# Designing a Minibinder for an Aurantimicrobium Pyrimidine Reductase

The target was a riboflavin biosynthesis pyrimidine reductase from Aurantimicrobium, or possibly one domain of it.

Target sequence: MVESSTRTDVQLSQIYAWPSSLTFRLNMLIGPSGTTAGEDGTSVSLTSAQDRRILRLIRKDADVVLLGAESVRKEGWFFPPTGRLIVLSKTGNLPLETCPHPDRLFIAPSLSSALHNLRENENKILCEGGLATAELVHQRVCFDEIALTFRNEDSTAPDFIDFSEYQLLSELTEKSSEMTFRFWRRAAKPH

Starting minibinder sequence: MSSAERSARAENMLRLLARLFHAVRFDHVEENGGGSDDAFIILFARLVLERLRRDRERREREER

This is the structural model for those sequences.
Amino acid sequence: MVESSTRTDVQLSQIYAWPSSLTFRLNMLIGPSGTTAGEDGTSVSLTSAQDRRILRLIRKDADVVLLGAESVRKEGWFFPPTGRLIVLSKTGNLPLETCPHPDRLFIAPSLSSALHNLRENENKILCEGGLATAELVHQRVCFDEIALTFRNEDSTAPDFIDFSEYQLLSELTEKSSEMTFRFWRRAAKPH
Amino acid sequence: MSSAERSARAENMLRLLARLFHAVRFDHVEENGGGSDDAFIILFARLVLERLRRDRERREREER
Repeated sequence: MVESSTRTDVQLSQIYAWPSSLTFRLNMLIGPSGTTAGEDGTSVSLTSAQDRRILRLIRKDADVVLLGAESVRKEGWFFPPTGRLIVLSKTGNLPLETCPHPDRLFIAPSLSSALHNLRENENKILCEGGLATAELVHQRVCFDEIALTFRNEDSTAPDFIDFSEYQLLSELTEKSSEMTFRFWRRAAKPH
Repeated sequence: MSSAERSARAENMLRLLARLFHAVRFDHVEENGGGSDDAFIILFARLVLERLRRDRERREREER
């Protein structure tokens, strides 16, 4: 019998499963100083296997990853397994010679250009930040789902998100890494 | 394709267009300082039509 404080891979997969409708999901790691993972380390600085498993479930089945240009410059290219990467960049000044999948890259000068470029079958949109990009995107699309990973108990959630509009679906603390994984979905409007 | 699948596709398109509308309006205000609503509406209408044509063409290629 599995206790509610210990979740199986099946339960976690169900929690992070994408809705059938067009969905914009935010995924960000929040560091001790309220910065993104890029300051203290990248997403690759997650050393616990359990942390990596949860992060993989958050990212699973994304059709498109959406990134800011600064994230590419600092952390490198982050493509989904089979889908496209859209990078928000006004200038297009990116290290294109190092891009591992140029056939799956779109450089969008604005969010409106990125949204216009989305294909009919691209319904699972994952924004991987960084912080400035997440705020810009949220102001315009209002994320449907928010996955934030906190590196310690004192980390502060981004202030651009009004969490009163969201329902907390899951909160998990991995003891070995002291990472806390929180997942919210935008609440349905009342009658 | 089934009726349920057509309804789901239409709902996803409407959700995307609502977000596109808002993003285009942000760009319009930034670039034009809150200029004419007619210019914004014409721009948005052009983008919608271009998208619908592009999606139809892609579906036709996939059906050959």

Every structure and outcome described here came from computational prediction, and none was measured by experiment.

## Round 1: Leucine 20 to tyrosine

With leucine 20 mutated to tyrosine, the binder was predicted to grip the target more loosely than the baseline, which was the starting design. Leu20, on the binder's first helix, lay against the target's Ser112 and His116. Tyrosine kept both contacts and hydrogen-bonded to His116, while the binder's Arg51 gained a bond to the backbone of target Leu115. These gains did not explain the result, though the site may have suited a compact aliphatic group better than a ring. Leucine stayed.

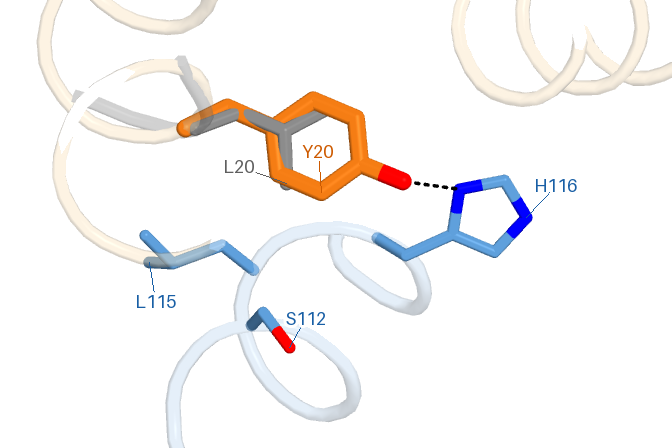
Leucine 20 to tyrosine near target Ser112, Leu115 and His116, with the old side chain gray, the new one orange and the target's residues blue. In every panel, a dashed line is a polar contact in that particular model; some don't hold up in repeat predictions, and the text doesn't count them.

## Round 2: Aspartate 27 to proline

The aspartate 27 to proline mutation seemed to hurt predicted binding severely. Asp27, on the first helix, had hydrogen-bonded to the target's Ser112, and the variant could not be placed reliably on the target. Proline offers no side-chain hydrogen bond and tends to distort a helix, so either property could have been responsible. The mutation was dropped.

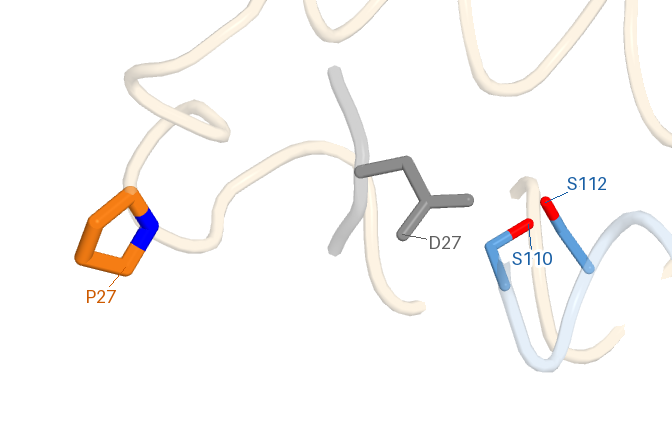
Aspartate 27 to proline, overlaid on the earlier design's pose, near target Ser110 and Ser112.

## Round 3: Alanine 23 to isoleucine

For alanine 23 to isoleucine, the predicted effect on binding was unfavorable. The binder's Ala23 touched only target Ser112, whereas isoleucine also reached Leu111, Leu115, Arg140 and Val141. However, binder Asp27 lost its hydrogen bond to Ser112, and binder Arg19 lost its bond to the backbone of target Cys142. The bulkier side chain probably pried these polar partners apart, so alanine was retained.

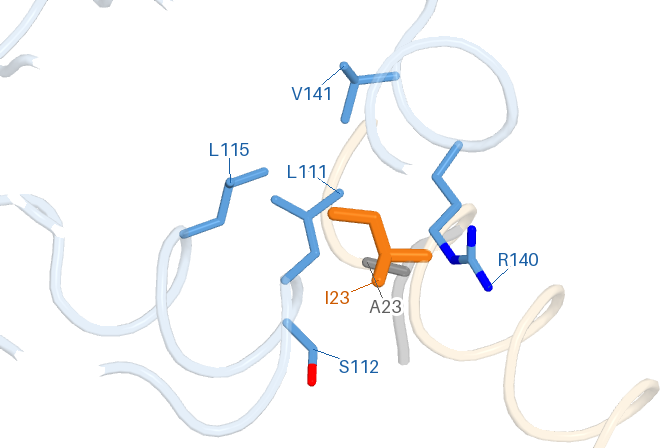
Alanine 23 to isoleucine among target Leu111, Ser112, Leu115, Arg140 and Val141.

## Round 4: Arginine 51 to alanine

Arginine 51 to alanine was evaluated for binding, and the prediction was strongly unfavorable. From the binder's second helix, Arg51 had donated hydrogen bonds to the backbone of target His116 and Leu118. Alanine made no lasting contact, and a new contact between binder Phe26 and target Gln139 did not compensate. The position apparently needed a donor long enough to reach the target's main chain. The baseline stood.

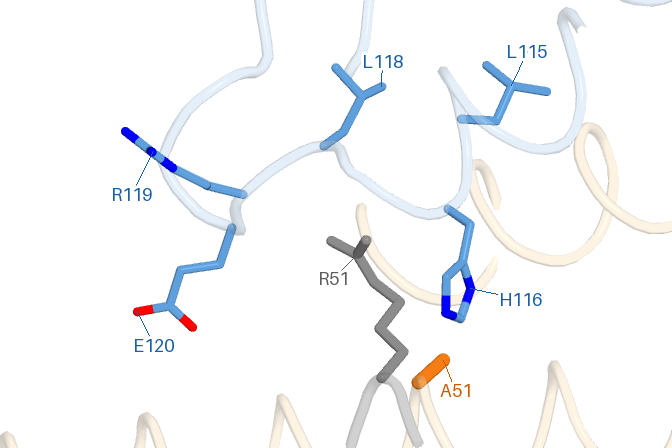
Arginine 51 to alanine near target His116, Leu118 and Glu120.

## Round 5: Histidine 22 to asparagine

Once histidine 22 became asparagine, the binder was expected to hold the target more tightly than the baseline did. His22, on the first helix, had merely rested against the target's Arg140. Asparagine instead hydrogen-bonded to that residue's backbone. Its short amide seemed to have the right reach to turn a simple contact into a directional one. This variant became the baseline.

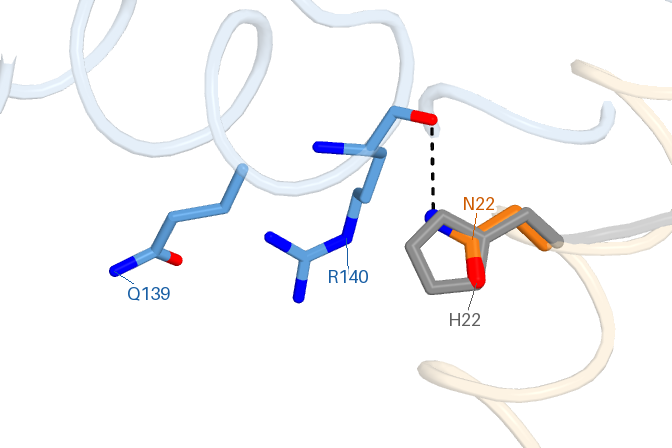
Histidine 22 to asparagine beside target Gln139 and Arg140.

## Round 6: Leucine 20 to lysine

Changing leucine 20 to lysine appeared to do serious harm to predicted binding. Leucine had covered target Ser112 and His116, but lysine left the binder without a dependable modelled position. Putting a charge into a close contact usually carries a cost for stripping away water. Together with the tyrosine result, this suggested a preference for a medium-sized nonpolar side chain, and leucine was kept.

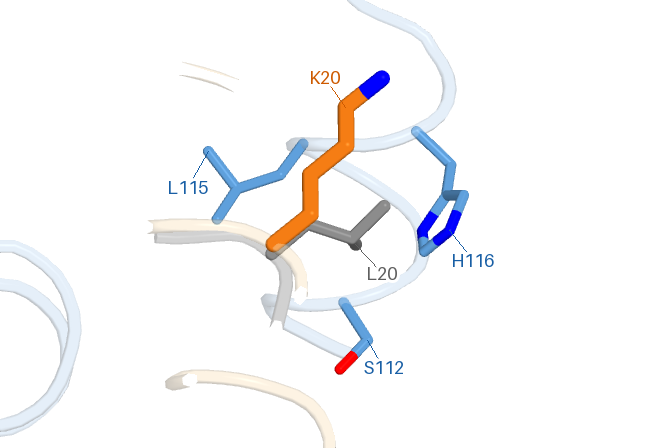
Leucine 20 to lysine near target Ser112, Leu115 and His116.

## Round 7: Glutamate 50 to tryptophan

The computed effect of glutamate 50 to tryptophan on binding was highly unfavorable. Glu50, on the second helix, had leaned against the target's His116, and no trustworthy complex emerged for the variant. Binder Leu20 and Leu47 also bordered that histidine, so a large, rigid indole may have lacked room. The lost negative charge could also have mattered. The mutation was discarded.

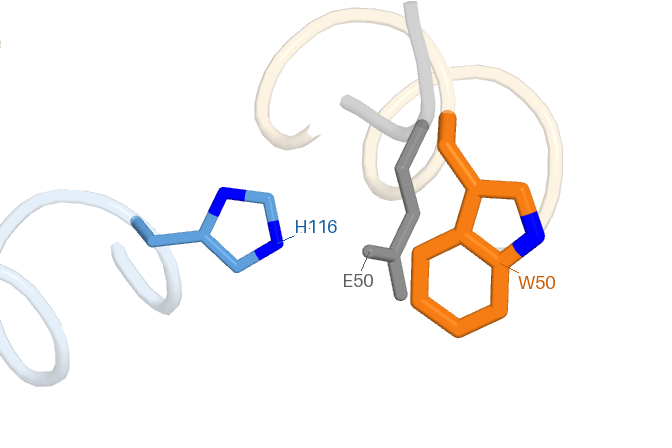
Glutamate 50 to tryptophan, overlaid on the earlier design's pose, beside target His116.

## Round 8: Leucine 47 to isoleucine

When leucine 47 to isoleucine was assessed for binding, the prediction was neutral. Both side chains sat against target His116 from the second helix. Binder Leu20 gained contact with target Leu115, and binder Arg54 with His116, to no clear benefit. Similar size and hydrophobicity probably mattered more here than the branching pattern. The baseline kept leucine.

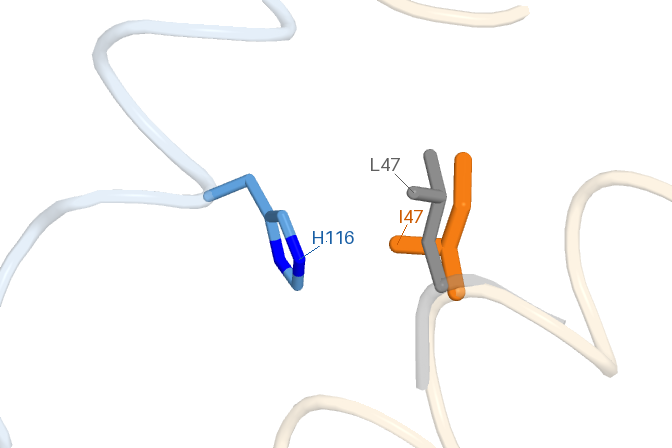
Leucine 47 to isoleucine beside target His116.

## Round 9: Arginine 51 to lysine

With arginine 51 changed to lysine, the binder was predicted to grip more firmly than the baseline. Arginine had hydrogen-bonded to the backbone of target His116 and Leu118. Lysine kept the Leu118 bond and lay against His116. Binder Arg54 traded its bond to the Leu118 backbone for one to the His116 side chain, the backbone of binder Leu47 also bonded to His116, and binder Leu16 gained contact with Leu118.

Unlike alanine, lysine remained a long, positively charged donor, and its slimmer tip may have let its neighbors settle around the histidine. The new baseline carried both Asn22 and Lys51.

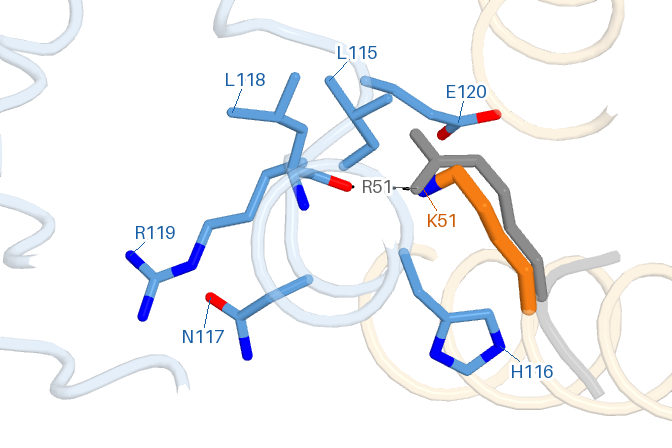
Arginine 51 to lysine along the target segment from Leu115 to Glu120.

## Round 10: Aspartate 27 to glutamate

The aspartate 27 to glutamate mutation seemed very damaging to predicted binding. Aspartate's hydrogen bond to target Ser112 gave way to a complex that could not be modelled with confidence. Glutamate preserves the charge and suits a helix, but is one methylene longer. Since proline had also fared badly, the site probably required a hydrogen-bond acceptor at just the right distance. Aspartate remained.

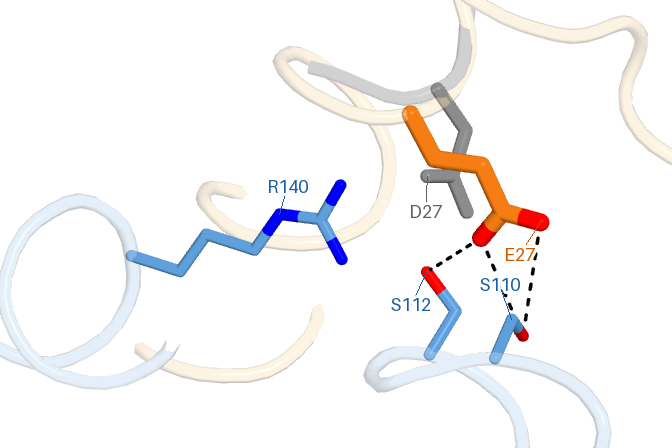
Aspartate 27 to glutamate near target Ser110, Ser112 and Arg140.

## Round 11: Serine 7 to alanine

For serine 7 to alanine, the computed effect on binding was essentially nil. At this position, early in the first helix, neither residue made persistent contact with the target. Alanine generally favors helices more than serine does, but no advantage showed here, and the mutation was not adopted.

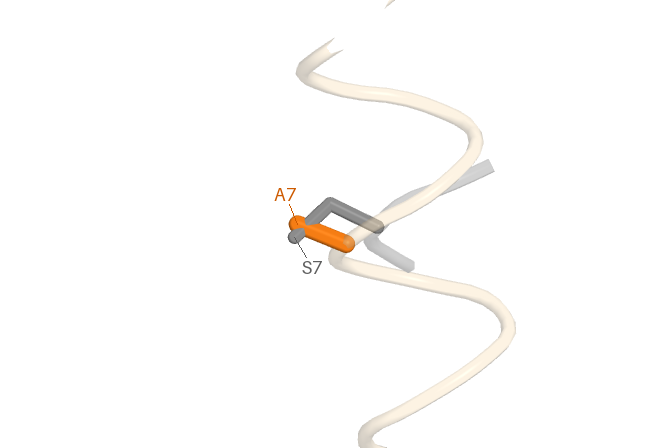
Serine 7 to alanine, with no target residue near enough to be drawn.

## Round 12: Leucine 47 to asparagine

Leucine 47 to asparagine was evaluated next, and the binding prediction was sharply unfavorable. Leucine had nestled against target His116 and bonded to it through its own backbone, whereas asparagine only grazed it. Binder Leu20 lost contact with His116, and binder Arg54 lost its bond to that residue's backbone. New hydrogen bonds from binder Lys51 to His116, and contact between binder Asn22 and target Arg140, did not make up the difference. Because isoleucine had been tolerated, nonpolar bulk seemed to be the requirement. The baseline was unchanged.

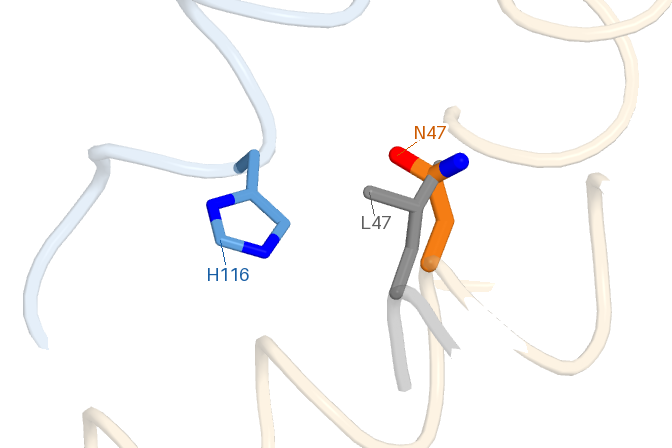
Leucine 47 to asparagine beside target His116.

## Round 13: Arginine 9 to isoleucine

Once arginine 9 was replaced by isoleucine, the binder was expected to hold the target far more loosely than the baseline did. Arg9, on the first helix, lay against Glu120 in a target loop and had formed a salt bridge with it in the starting design. The variant had no reliable binding mode. A short hydrophobic side chain was plausibly a poor partner for this acidic residue, and arginine stayed.

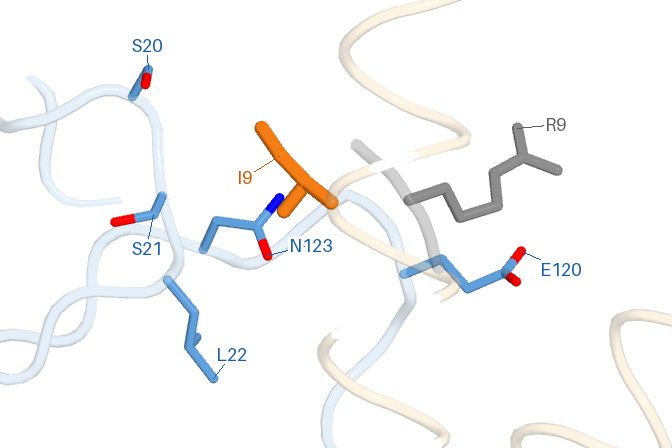
Arginine 9 to isoleucine, overlaid on the earlier design's pose, near target Leu22, Glu120 and Asn123.

## Round 14: Arginine 9 to tyrosine

The arginine 9 to tyrosine mutation also seemed to hurt predicted binding badly. Arginine had reached target Glu120, but with tyrosine the binder's placement was again uncertain. Tyrosine supplied the size and hydrogen-bonding group that isoleucine lacked, so the two results pointed toward positive charge or flexible reach as the missing property. This mutation was set aside too.

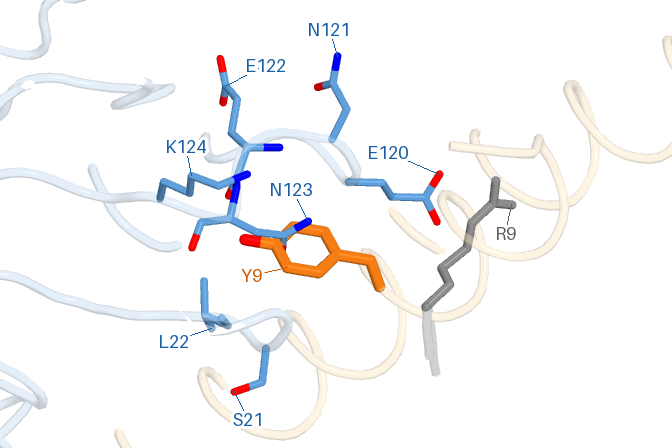
Arginine 9 to tyrosine, overlaid on the earlier design's pose, near target Leu22, Glu120 and Asn123.

## Round 15: Arginine 54 to isoleucine

The predicted effect of arginine 54 to isoleucine on binding was negligible. Arg54, on the second helix, had lain against target His116 and hydrogen-bonded to both its backbone and side chain. Isoleucine only brushed it. The contacts did not explain why so little changed, although exposed hydrogen bonds often add little because water can replace them. Arginine was left in place.

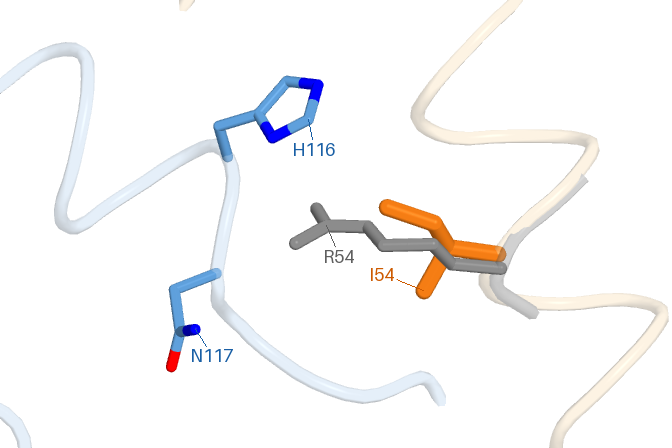
Arginine 54 to isoleucine near target His116 and Asn117.

## Round 16: Phenylalanine 26 to alanine

Phenylalanine 26 to alanine was assessed for binding, and the computed verdict was neutral. At this first-helix position, both residues touched target Arg140. Binder Asn22 and Ala23 also came to rest against Arg140, and binder Leu20 against target Leu115. These adjustments may have offset the missing ring, or the ring may have contributed little. The baseline retained phenylalanine.

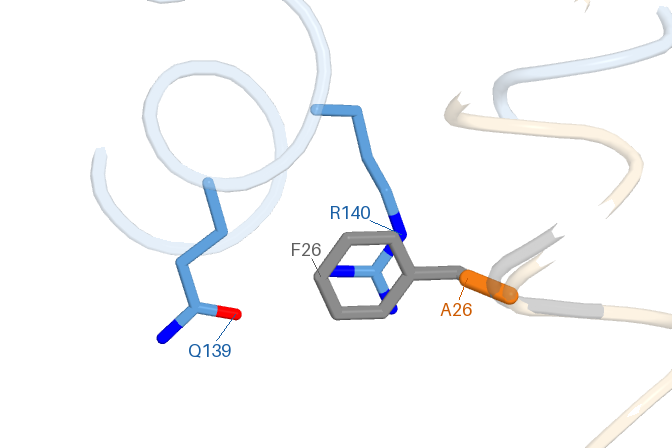
Phenylalanine 26 to alanine beside target Gln139 and Arg140.

## Round 17: Arginine 15 to histidine

With arginine 15 mutated to histidine, the binder was predicted to grip about as tightly as the baseline. Arg15, on the first helix, had only skimmed target Ser21 and Leu22, and histidine skimmed Leu22 alone. Binder Asn22 gained a hydrogen bond to the backbone of target Gln139 without evident benefit. The position seemed too peripheral to matter much, and the mutation was not carried forward.

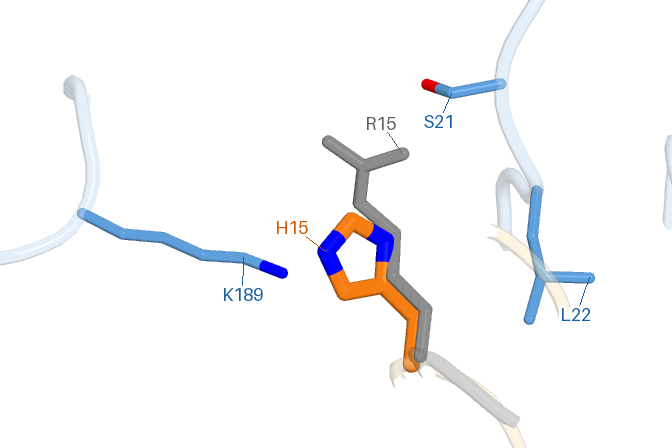
Arginine 15 to histidine near target Ser21, Leu22 and Lys189.

## Round 18: Aspartate 55 to tyrosine

The aspartate 55 to tyrosine mutation appeared to hurt predicted binding. Asp55, on the second helix, sat against the similarly charged target Glu120. Tyrosine kept the contact without that repulsion, while binder Arg58 formed a salt bridge with Glu120 and escaped the like charge of target Arg119. Binder Lys51 gained a bond to the target's His116 backbone, but binder Arg54 lost its bonds to that residue.

Arg54's bonds had looked dispensable in round 15, so the contacts offered no clear explanation. Aspartate may have helped organize the binder's nearby positive side chains, and it was kept.

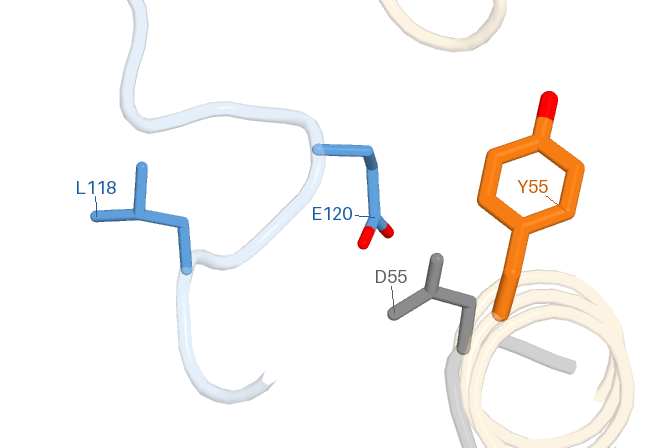
Aspartate 55 to tyrosine near target Leu118 and Glu120.

## What the predictions favor against this target

The best design overall was the baseline from round 9, carrying histidine 22 to asparagine and arginine 51 to lysine. It was predicted to bind better than the starting design, and its interface was modelled with confidence.

Final sequence: MSSAERSARAENMLRLLARLFNAVRFDHVEENGGGSDDAFIILFARLVLEKLRRDRERREREER

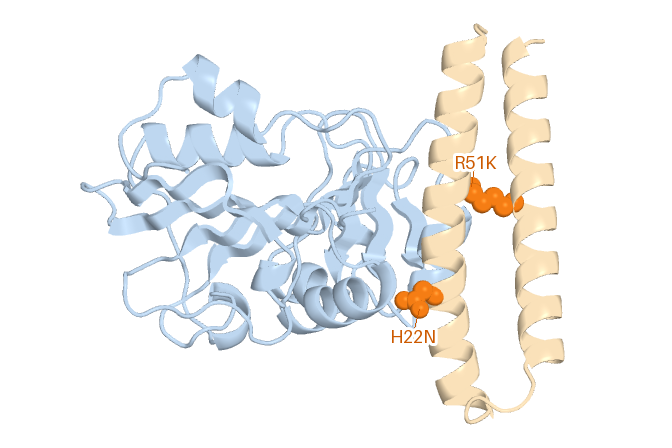
The final complex, with the target pale blue, the binder pale orange and the side chains that differ from the start shown as orange spheres.

Both binder helices converged on the target helix bearing Ser112 and His116. Around His116, the predictions favored leucine at binder position 20, leucine or isoleucine at 47, glutamate over tryptophan at 50, and lysine at 51 to reach the target's Leu118 backbone. Against Ser112, they favored a small alanine at binder position 23 and a short aspartate at 27.

On the flanks, they favored binder Asn22 bonded to the backbone of target Arg140, and binder Arg9 and Asp55 beside target Glu120. Binder Asn12, Leu16 and Arg19 also met the target, at Leu22, Leu115 and Asp144 respectively among other residues, but were never mutated, so their importance remained untested. Binder positions 7, 15, 26 and 54 each tolerated the substitution tried.

The predictions argued against added bulk at binder positions 20, 23, 50 and 55, a lysine at 20, a small polar residue at 47, proline or glutamate at 27, and loss of the long positive side chain at 9 or 51. Side chains of fitting size and reach were favored over those that simply made more contacts.